# A nanobody against a bacterial DUF5069 domain-containing protein

Target sequence: MDLRTSRPRSPYATVGGIRFLPRTIDKMRAHLSGTAGDYVAHTGASRTIFRLFGISSGTFEEIVKANQTDEEILVALMGVKKLTPAEIDRFSNGLFMRVACWWLRNDCDPS

Starting nanobody, numbered sequentially along the chain: QVQLQESGGGLVQAGGSLRLSCTYSGQSFFIMSIGWFRQAPGKERETVATIRSDRVTGQYADAVKGRFTISRDNAKDTVYLEMNSLKPEDTAVYYCASFDLDYDGTVEYNWGQGTQVTVSS

Modelled complex:
């Protein structure tokens, strides 16, 4: 992922129902490739994903580095902390996530 | 609760430089933006420079563009304002402020107490 010339996925996008996770993965992939541009993968709104799973940004980085697909990354994350469907829904559709997604709404790939 | 502490203000000659620091502390939350604002005597508080938490580069008021640089050090939980080519018109109390999203979805500004910058001619 080269974020010097493109934008990450929408903050509204989901993997396994987890909103923001696709965007968080895109930023970390770009960081690992040295192509993050102006994007910061370890801080900012990405911290909401790290908090959800109770992990550090470094642990998330290692998971992304070790896995090729979004689905494999999700499996690995769920291996650290299993989330119920209710927890996922509460996170993805809660007021915090709605405000964060609104903040970032125009800073994304249009697809 | 987020607490903001400014430092680095002082008296400097025109053409000189200063670096302001803003250290933030408190419970985990999402800082959406953090920045520097200033208020000169008898004037309204105005934006100087801001930086988004998910960006590397900042945005600047026209009056300071090219002279001031905002930057962030995540390891120290600190935001800096490098002020170069200072002018008497830059004299003001400089405030650090963050635009915060709390875990419950509330949005608020948090303000420091300010640091005086005085530029003499």
């Amino acid at each position: 992922m080269d974020l010097r010339t493109s934008r990450p996925r929408s903050p509204y996008a989901t993997v396994g129902g987890i909103r923001f996770l696709p965007r968080t993965i895109d930023k970390m992939r770009a960081h690992l490739s040295g192509t993050a541009g102006d994007y910061v993968a370890h801080t900012g709104a990405s911290r909401t994903i790290f908090r959800l799973f109770g992990i550090s940004s470094g642990t998330f980085e290692e998971i992304v580095k070790a896995n090729q697909t979004d689905e494999e990354i999700l499996v690995a994350l769920m291996g650290v902390k299993k989330l119920t469907p209710a927890e996922i829904d509460r996170f993805s559709n809660g007021l915090f996530m709605r405000v964060a997604c609104w903040w970032l709404r125009n800073d994304c790939d249009p697809s | 609760q987020v607490q903001l502490q400014e430092s680095g203000g002082g008296l400097v000659q025109a053409g000189g430089s200063l670096r302001l620091s803003c250290t933030y502390s408190g419970q985990s939350f999402f800082i959406m933006s953090i920045g520097w604002f200033r208020q000169a005597p008898g004037k309204e508080r105005e934006t100087v420079a801001t930086i988004r938490s998910d960006r590397v580069t900042g945005q600047y008021a026209d009056a300071v563009k090219g002279r001031f640089t905002i930057s962030r050090d995540n390891a120290k939980d600190t935001v800096y304002l490098e002020m170069n080519s200072l002018k008497p018109e830059d004299t003001a109390v400089y405030y650090c402020a963050s635009f915060d999203l709390d875990y419950d979805g509330t949005v608020e500004y948090n303000w420091g107490q300010g640091t005086q910058v005085t530029v003499s001619s």

All structures here are models, and each gain, loss or retention of binding is computed rather than measured.

## 1. D54→R

The nanobody's D54, in CDR2, forms a backbone-to-backbone hydrogen bond with target V40 and lies near the like charge of target D107. With arginine here, predicted affinity decreases sharply, and the starting design remains the reference. No reliable binding mode emerges. Although the mutation removes a possible repulsion, it probably brings a long, positive side chain too close to target K27 and R47.

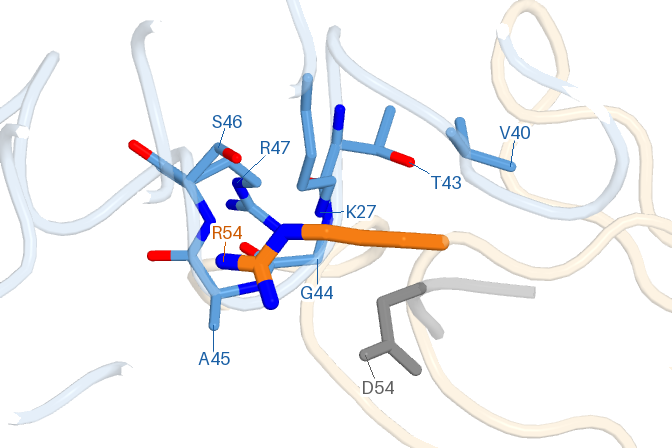
D54→R is laid onto the earlier pose near target K27, V40, A45 and R47, with the old side chain in gray, the new one in orange and target residues in blue. Only one of the repeated predictions is pictured each time, with dashes for its possible hydrogen bonds; only those that persist from model to model count as bonds in the text.

## 2. Y103→A

In CDR3, Y103 lies against target R51 and hydrogen-bonds to it. The alanine design is expected to bind about as well as the reference, which is retained. A103 only grazes target F96, and the nanobody's F99 leaves target W103. However, the backbone of F29 now bonds to target R51, and R55 bonds to target Y39. These new interactions may make up for the missing ring.

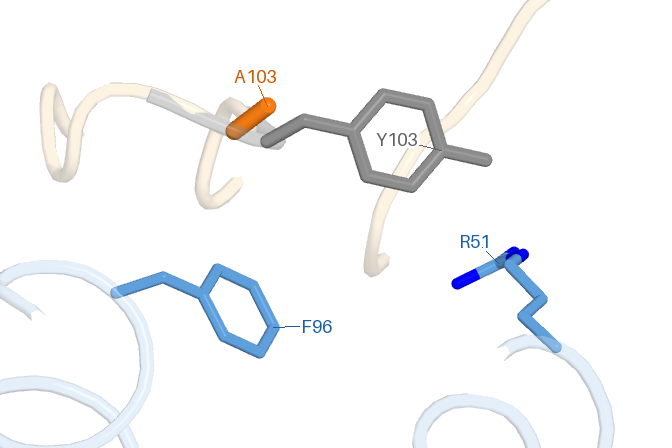
Y103→A is shown with target R51 and F96.

## 3. I34→M and Y103→A

This design again removes the tyrosine that engages target R51, and also mutates I34, a CDR1 residue with no persistent target contact. It is expected to be a much weaker binder, and neither mutation is kept. The complex cannot be modelled with confidence. Since Y103→A alone is tolerated, suspicion falls on methionine or on the combination. Position 34 usually faces a nanobody's core, so changing it may disturb the support for the loops.

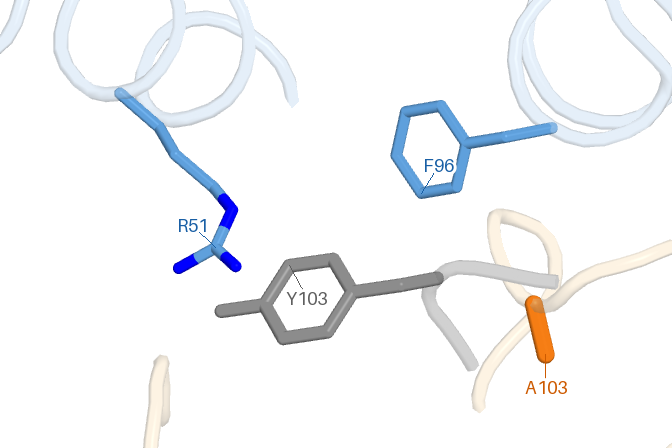
Y103→A is superimposed on the earlier pose beside target R51 and F96.

## 4. L101→I

L101 in CDR3 rests on a hydrophobic patch formed by target F96, V99 and A100. Isoleucine leaves predicted affinity essentially unchanged, so the reference stands. The new residue covers the same patch, which appears to accept either branching pattern. Elsewhere the nanobody trades contacts: F30 shifts from target G44 and A45 to T48, R52 exchanges target W103 for a salt bridge with D107, and the backbone of S53 bonds to target T43.

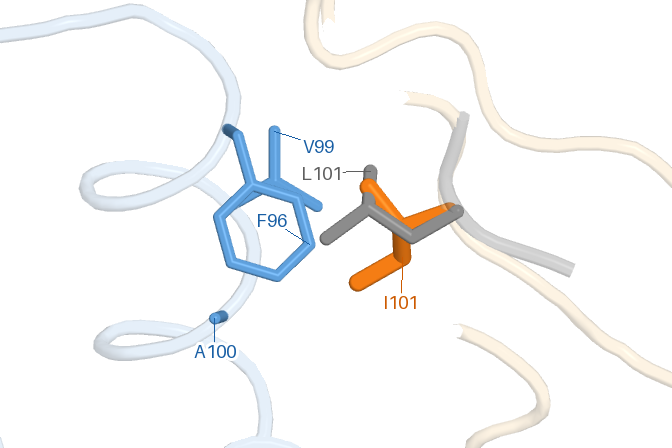
L101→I appears with target F96, V99 and A100.

## 5. G105→R

The CDR3 glycine at position 105 brushes target L95, F96 and V99. Predicted affinity decreases when it becomes arginine, and the mutation is dropped. The model offers no dependable arrangement of the two proteins. A large, charged side chain is plausibly a poor neighbor for this nonpolar surface, and the loop may also need the backbone freedom of glycine.

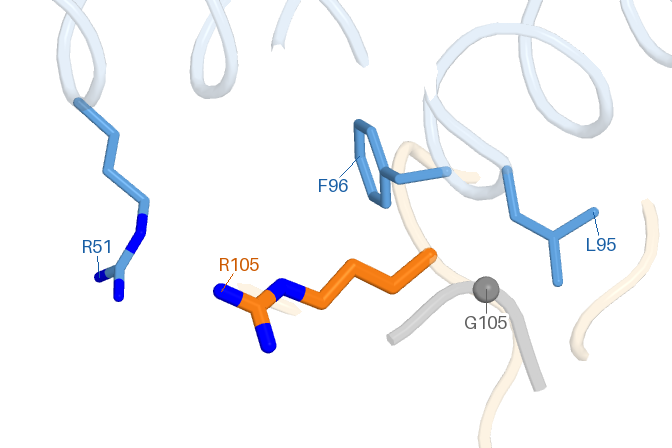
G105→R is overlaid on the earlier pose near target R51, L95 and F96.

## 6. V56→R

V56 in CDR2 sits against target D38, and their backbones share a hydrogen bond. The arginine design is expected to be a stronger binder and becomes the reference.

R56 preserves that bond, adds another from its backbone to target D38, and bonds to the backbone of target G37. It also lies along both target D38 and V40. Arginine probably suits this loop because its long stem supplies packing while its tip reaches backbone oxygens that valine cannot bond to.

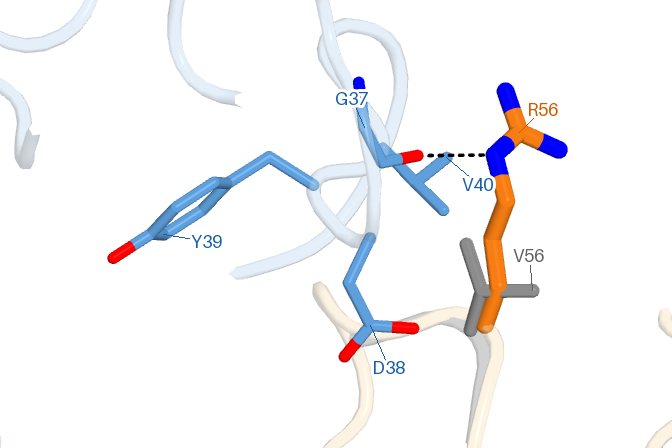
V56→R is shown beside target G37, D38, Y39 and V40.

## 7. S28→P

S28 in CDR1 makes no lasting contact with the target. With proline in its place, predicted affinity decreases, leaving the V56→R design as the reference. P28 is no more engaged than serine, but its neighbor F29 loses contact with target T48. Proline restricts the backbone, so the cost may come from an altered loop shape.

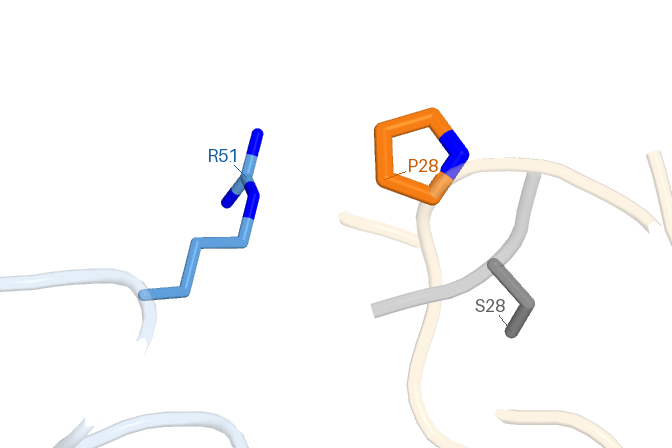
S28→P is shown near target R51, with the old nanobody laid onto the new pose.

## 8. D104→W

D104 in CDR3 makes only glancing contact with target L95. Tryptophan has no clear effect on predicted affinity and is not adopted here. Despite its size, W104 merely skims target L95 and F96. The nanobody's F29 gains a backbone hydrogen bond to target R51 but leaves target T48, and Y103 stops resting against target R51. Gains and losses seem to cancel.

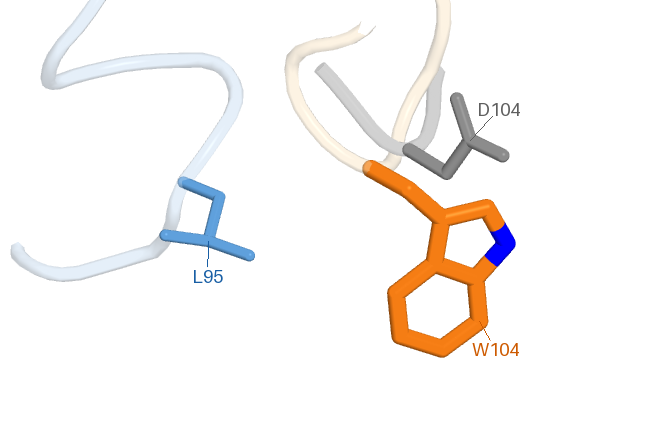
D104→W is seen in close-up, with no target residue near enough to be drawn.

## 9. D104→K

The same aspartate, at the fringe of target L95, now becomes lysine. This design is expected to be a weaker binder, so the reference keeps D104. Lysine makes the same faint contact, and the contacts do not explain the decline. One possibility is that added positive charge is unwelcome near a target face bearing R47 and R51.

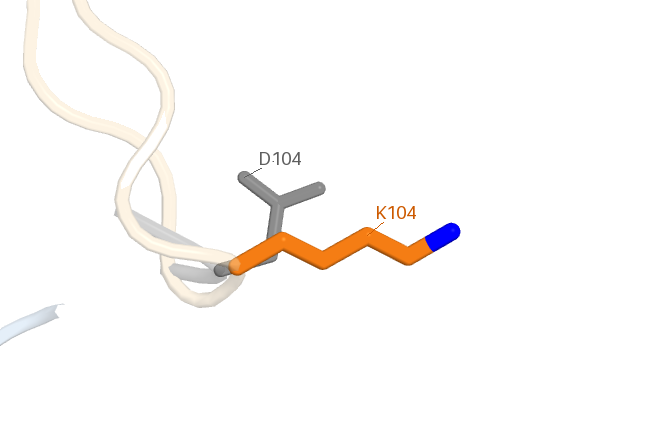
D104→K is shown with no target residue within drawing range.

## 10. S53→T and R55→H

Both mutations fall in CDR2. The backbone of S53 bonds to target T43, while R55 lies against target D38 and Y39, bonds to Y39, and forms salt bridges with target D38 and D107. Predicted affinity decreases for the pair, which is set aside.

T53 has no stable partner, and H55 manages only a hydrogen bond to target D107. The nanobody's R52 gains a bond to the backbone of target W103, and D54 a salt bridge with target R23. Losing arginine's reach and charge is a plausible cause of the decline, although neither mutation is tested alone.

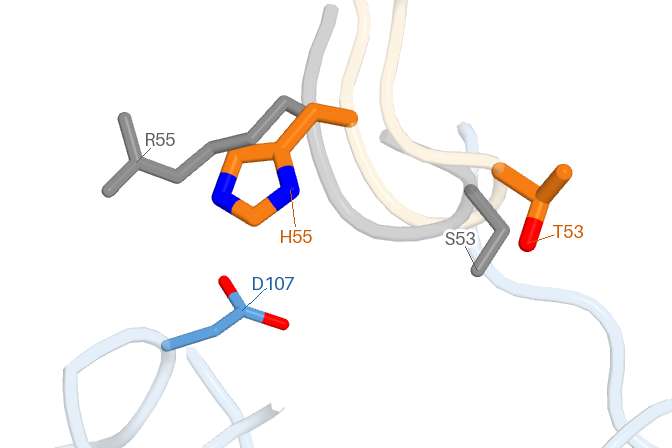
R55→H and S53→T are shown with target D107, the old nanobody being laid onto the new pose.

## 11. R52→N and S53→T

S53, with its backbone bond to target T43, again becomes threonine. This time it is paired with a mutation of R52, which forms a salt bridge with target D107 but also approaches the positive target R23. Predicted affinity increases, and both mutations join V56→R in the new reference.

N52 settles against target W103, and T53 lightly meets target V40, G44 and W103. The nanobody's D54 gains a salt bridge with target R23 and a bond to the backbone of target A45. F30 takes over from F29 at target T48, while Y103 no longer rests on target R51. Relieving repulsion near target R23 may help CDR2 seat itself, but the credit belongs to the pair.

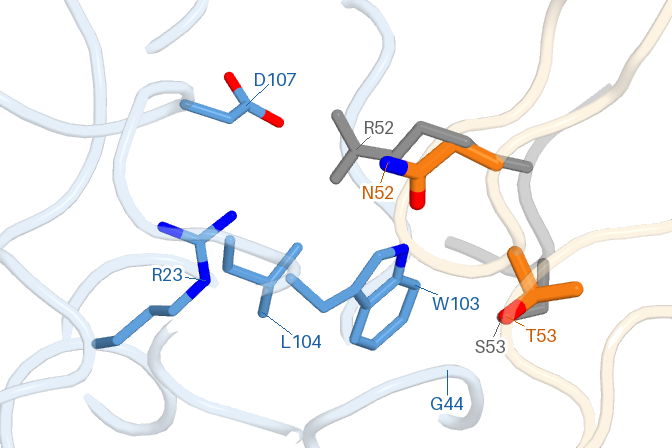
R52→N and S53→T appear among target R23, G44, W103, L104 and D107.

## 12. M32→F

M32 in CDR1 lies against the ring of target W103. The phenylalanine design is expected to be a far weaker binder and is discarded. F32 actually touches more of the target, reaching F96, V99 and A100 as well as W103. Yet the nanobody's L101 loses target V99, and F30 loses target T48. The rigid ring probably crowds a patch that its neighbors already fill, whereas methionine can bend to fit.

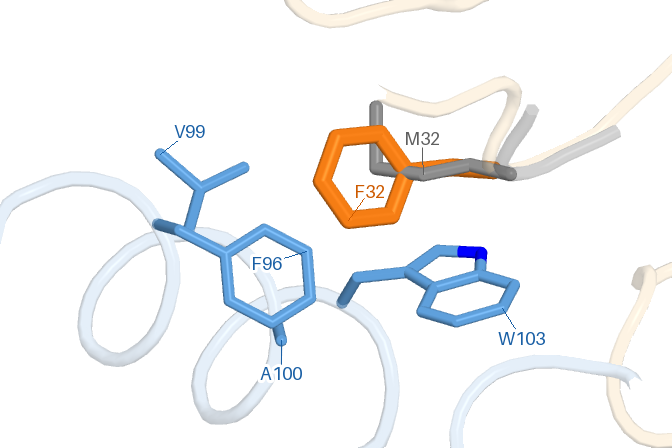
M32→F is shown against target F96, V99, A100 and W103.

## 13. D104→W

Tryptophan returns in a reference that now carries N52 and T53, where D104 grazes target L95 and F96. This design is expected to be a stronger binder, and it becomes the reference.

W104 itself stays at the margin of the same target residues. The changes are in CDR1: F30 leaves target G44, T48 and W103 for F20 and A100, and the backbone of M32 bonds to target W103. The benefit therefore seems indirect, through a better seating of that loop. Since this mutation was neutral in design 8, its value apparently depends on the CDR2 sequence.

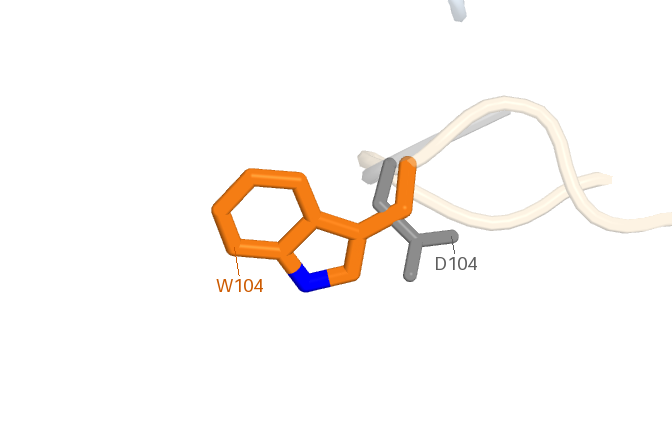
D104→W is viewed in the design carrying N52 and T53, with no target residue close enough to appear.

## 14. S28→H and R56→T

S28 now just reaches target R47. R56 lies along target D38 and V40 and hydrogen-bonds to D38 and the backbone of Y39. Mutating both brings a large decrease in predicted affinity, and the reference is unchanged.

H28 gains a hydrogen bond to target R47. T56 still bonds to the backbone of target D38 but loses arginine's packing and its bond to target Y39. The nanobody's F30 also leaves target F20, and T53 loses its hold on target W103 and L104. Shortening residue 56 is a likely cost, given design 6, but histidine may contribute too.

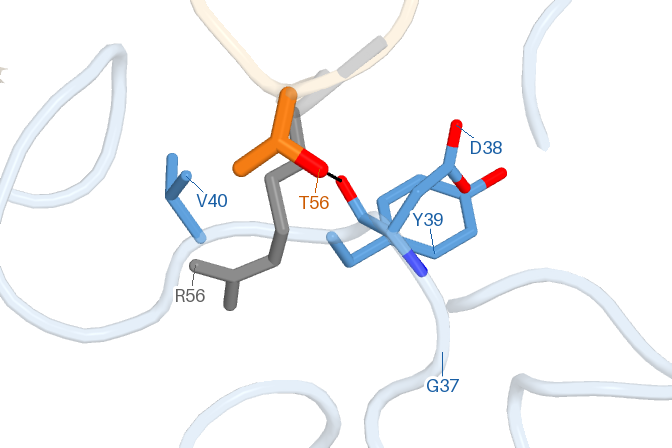
R56→T is shown beside target G37, D38, Y39 and V40.

## 15. S28→V

Here S28, in slight contact with target R47, is mutated alone. Predicted affinity decreases steeply with valine, so serine stays. V28 finds no regular partner, the nanobody's F30 picks up target T48, and D54 no longer rests on target A45. These modest shifts hardly explain so large an effect. As with proline, the loop may resist a residue that limits its backbone.

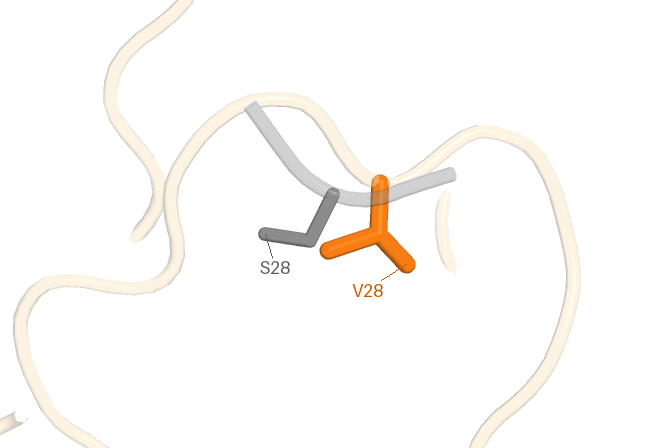
V28 and the serine it replaces are shown with no target residue near enough to draw.

## 16. F30→Y

F30 in CDR1 nestles among target F20, A45, F96 and A100. The tyrosine design is expected to be a much weaker binder and is not carried forward. Y30 keeps target A45 and F96 and touches G44, but loses F20 and A100. The nanobody's T53 also loses target G44, A45 and its bond to W103. The added hydroxyl probably cannot be buried in this nonpolar pocket, which would displace the ring and disturb CDR2.

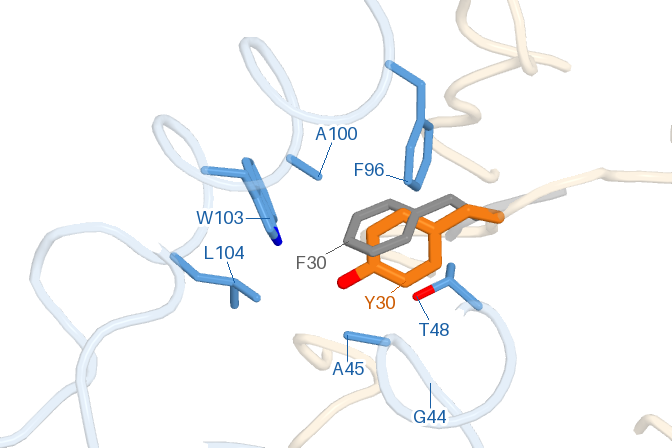
F30→Y is surrounded by target G44, A45, T48, F96, A100, W103 and L104.

## 17. S28→E

Glutamate is next to replace S28, at the edge of target R47. Predicted affinity decreases greatly, and the reference holds. E28 forms no salt bridge and only brushes target R51. Meanwhile the nanobody's F29 loses its backbone bond to target R51, and T53 leaves target G44 and A45. Together with the other substitutions here, this suggests that a small serine favors the loop's fit more than a nearby opposite charge can.

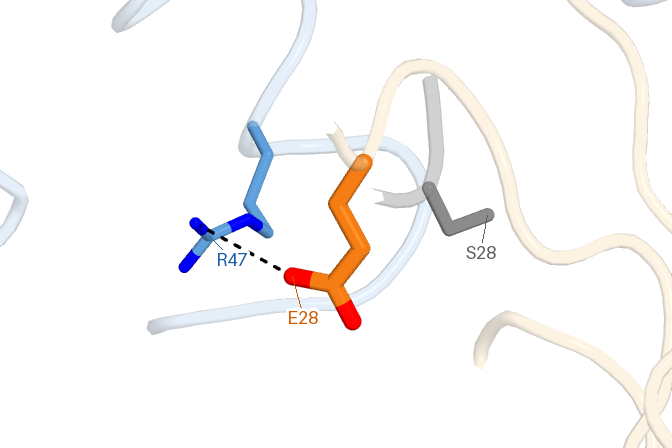
S28→E is shown next to target R47.

## 18. W104→I

W104 has only light contact with target L95 and F96. With isoleucine, the design is expected to be a far weaker binder, and tryptophan is retained. I104 grazes target L95 alone. The nanobody's F30 loses target F20 and A100, and M32 loses its backbone bond to target W103, the very contacts gained in design 13. Hydrophobicity alone thus seems insufficient, and the large ring may help position the neighboring loops.

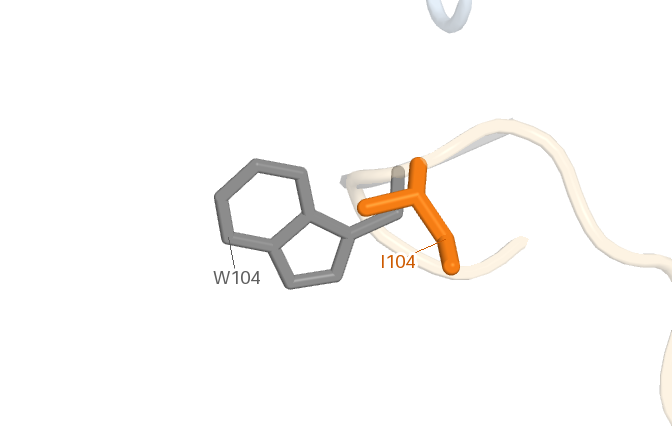
W104→I is pictured with no target residue close enough to include.

## What the target asks of a binder

The best design is number 13, which combines R52→N, S53→T, V56→R and D104→W. Its interface is modelled with confidence, and its predicted affinity is far above that of the starting nanobody.

Final sequence: QVQLQESGGGLVQAGGSLRLSCTYSGQSFFIMSIGWFRQAPGKERETVATINTDRRTGQYADAVKGRFTISRDNAKDTVYLEMNSLKPEDTAVYYCASFDLDYWGTVEYNWGQGTQVTVSS

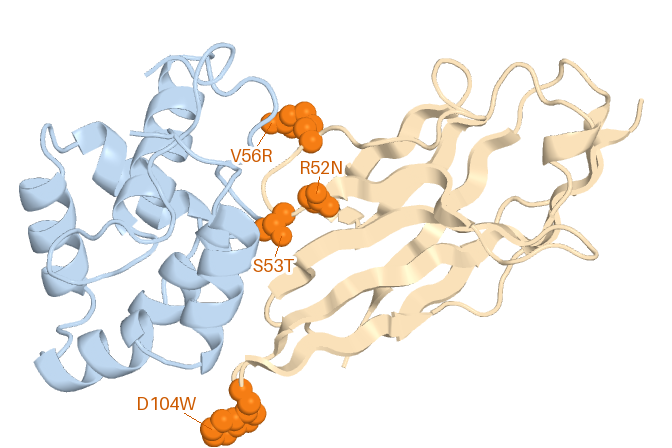
The final complex shows the target in pale blue and the nanobody in pale orange, with side chains that differ from the start as orange spheres.

On the target's hydrophobic surface, the predictions favor closely fitted nonpolar side chains. The nanobody needs phenylalanine at 30 for the pocket of target F20, A45, F96 and A100, flexible methionine at 32 against target W103, and leucine or isoleucine at 101 over target F96, V99 and A100. F29 and F99 add aromatic contacts with target F96 and W103, respectively.

In CDR2, they favor charges matched to their immediate neighbors. D54 pairs with target R23 and K27, R55 with target D38 and D107, and R56 bonds along the target loop around D38, assisted by T57. The small, neutral pair N52 and T53 is preferred beside target W103.

At the rim, the models favor serine at 28, isoleucine at 34, glycine at 105 and, once N52 and T53 are present, tryptophan at 104, while Y103 appears dispensable in the starting design. They argue against positive charge at 54, 104 or 105, a hydroxyl on the ring at 30, a rigid ring at 32, and probably shorter side chains at 55 and 56.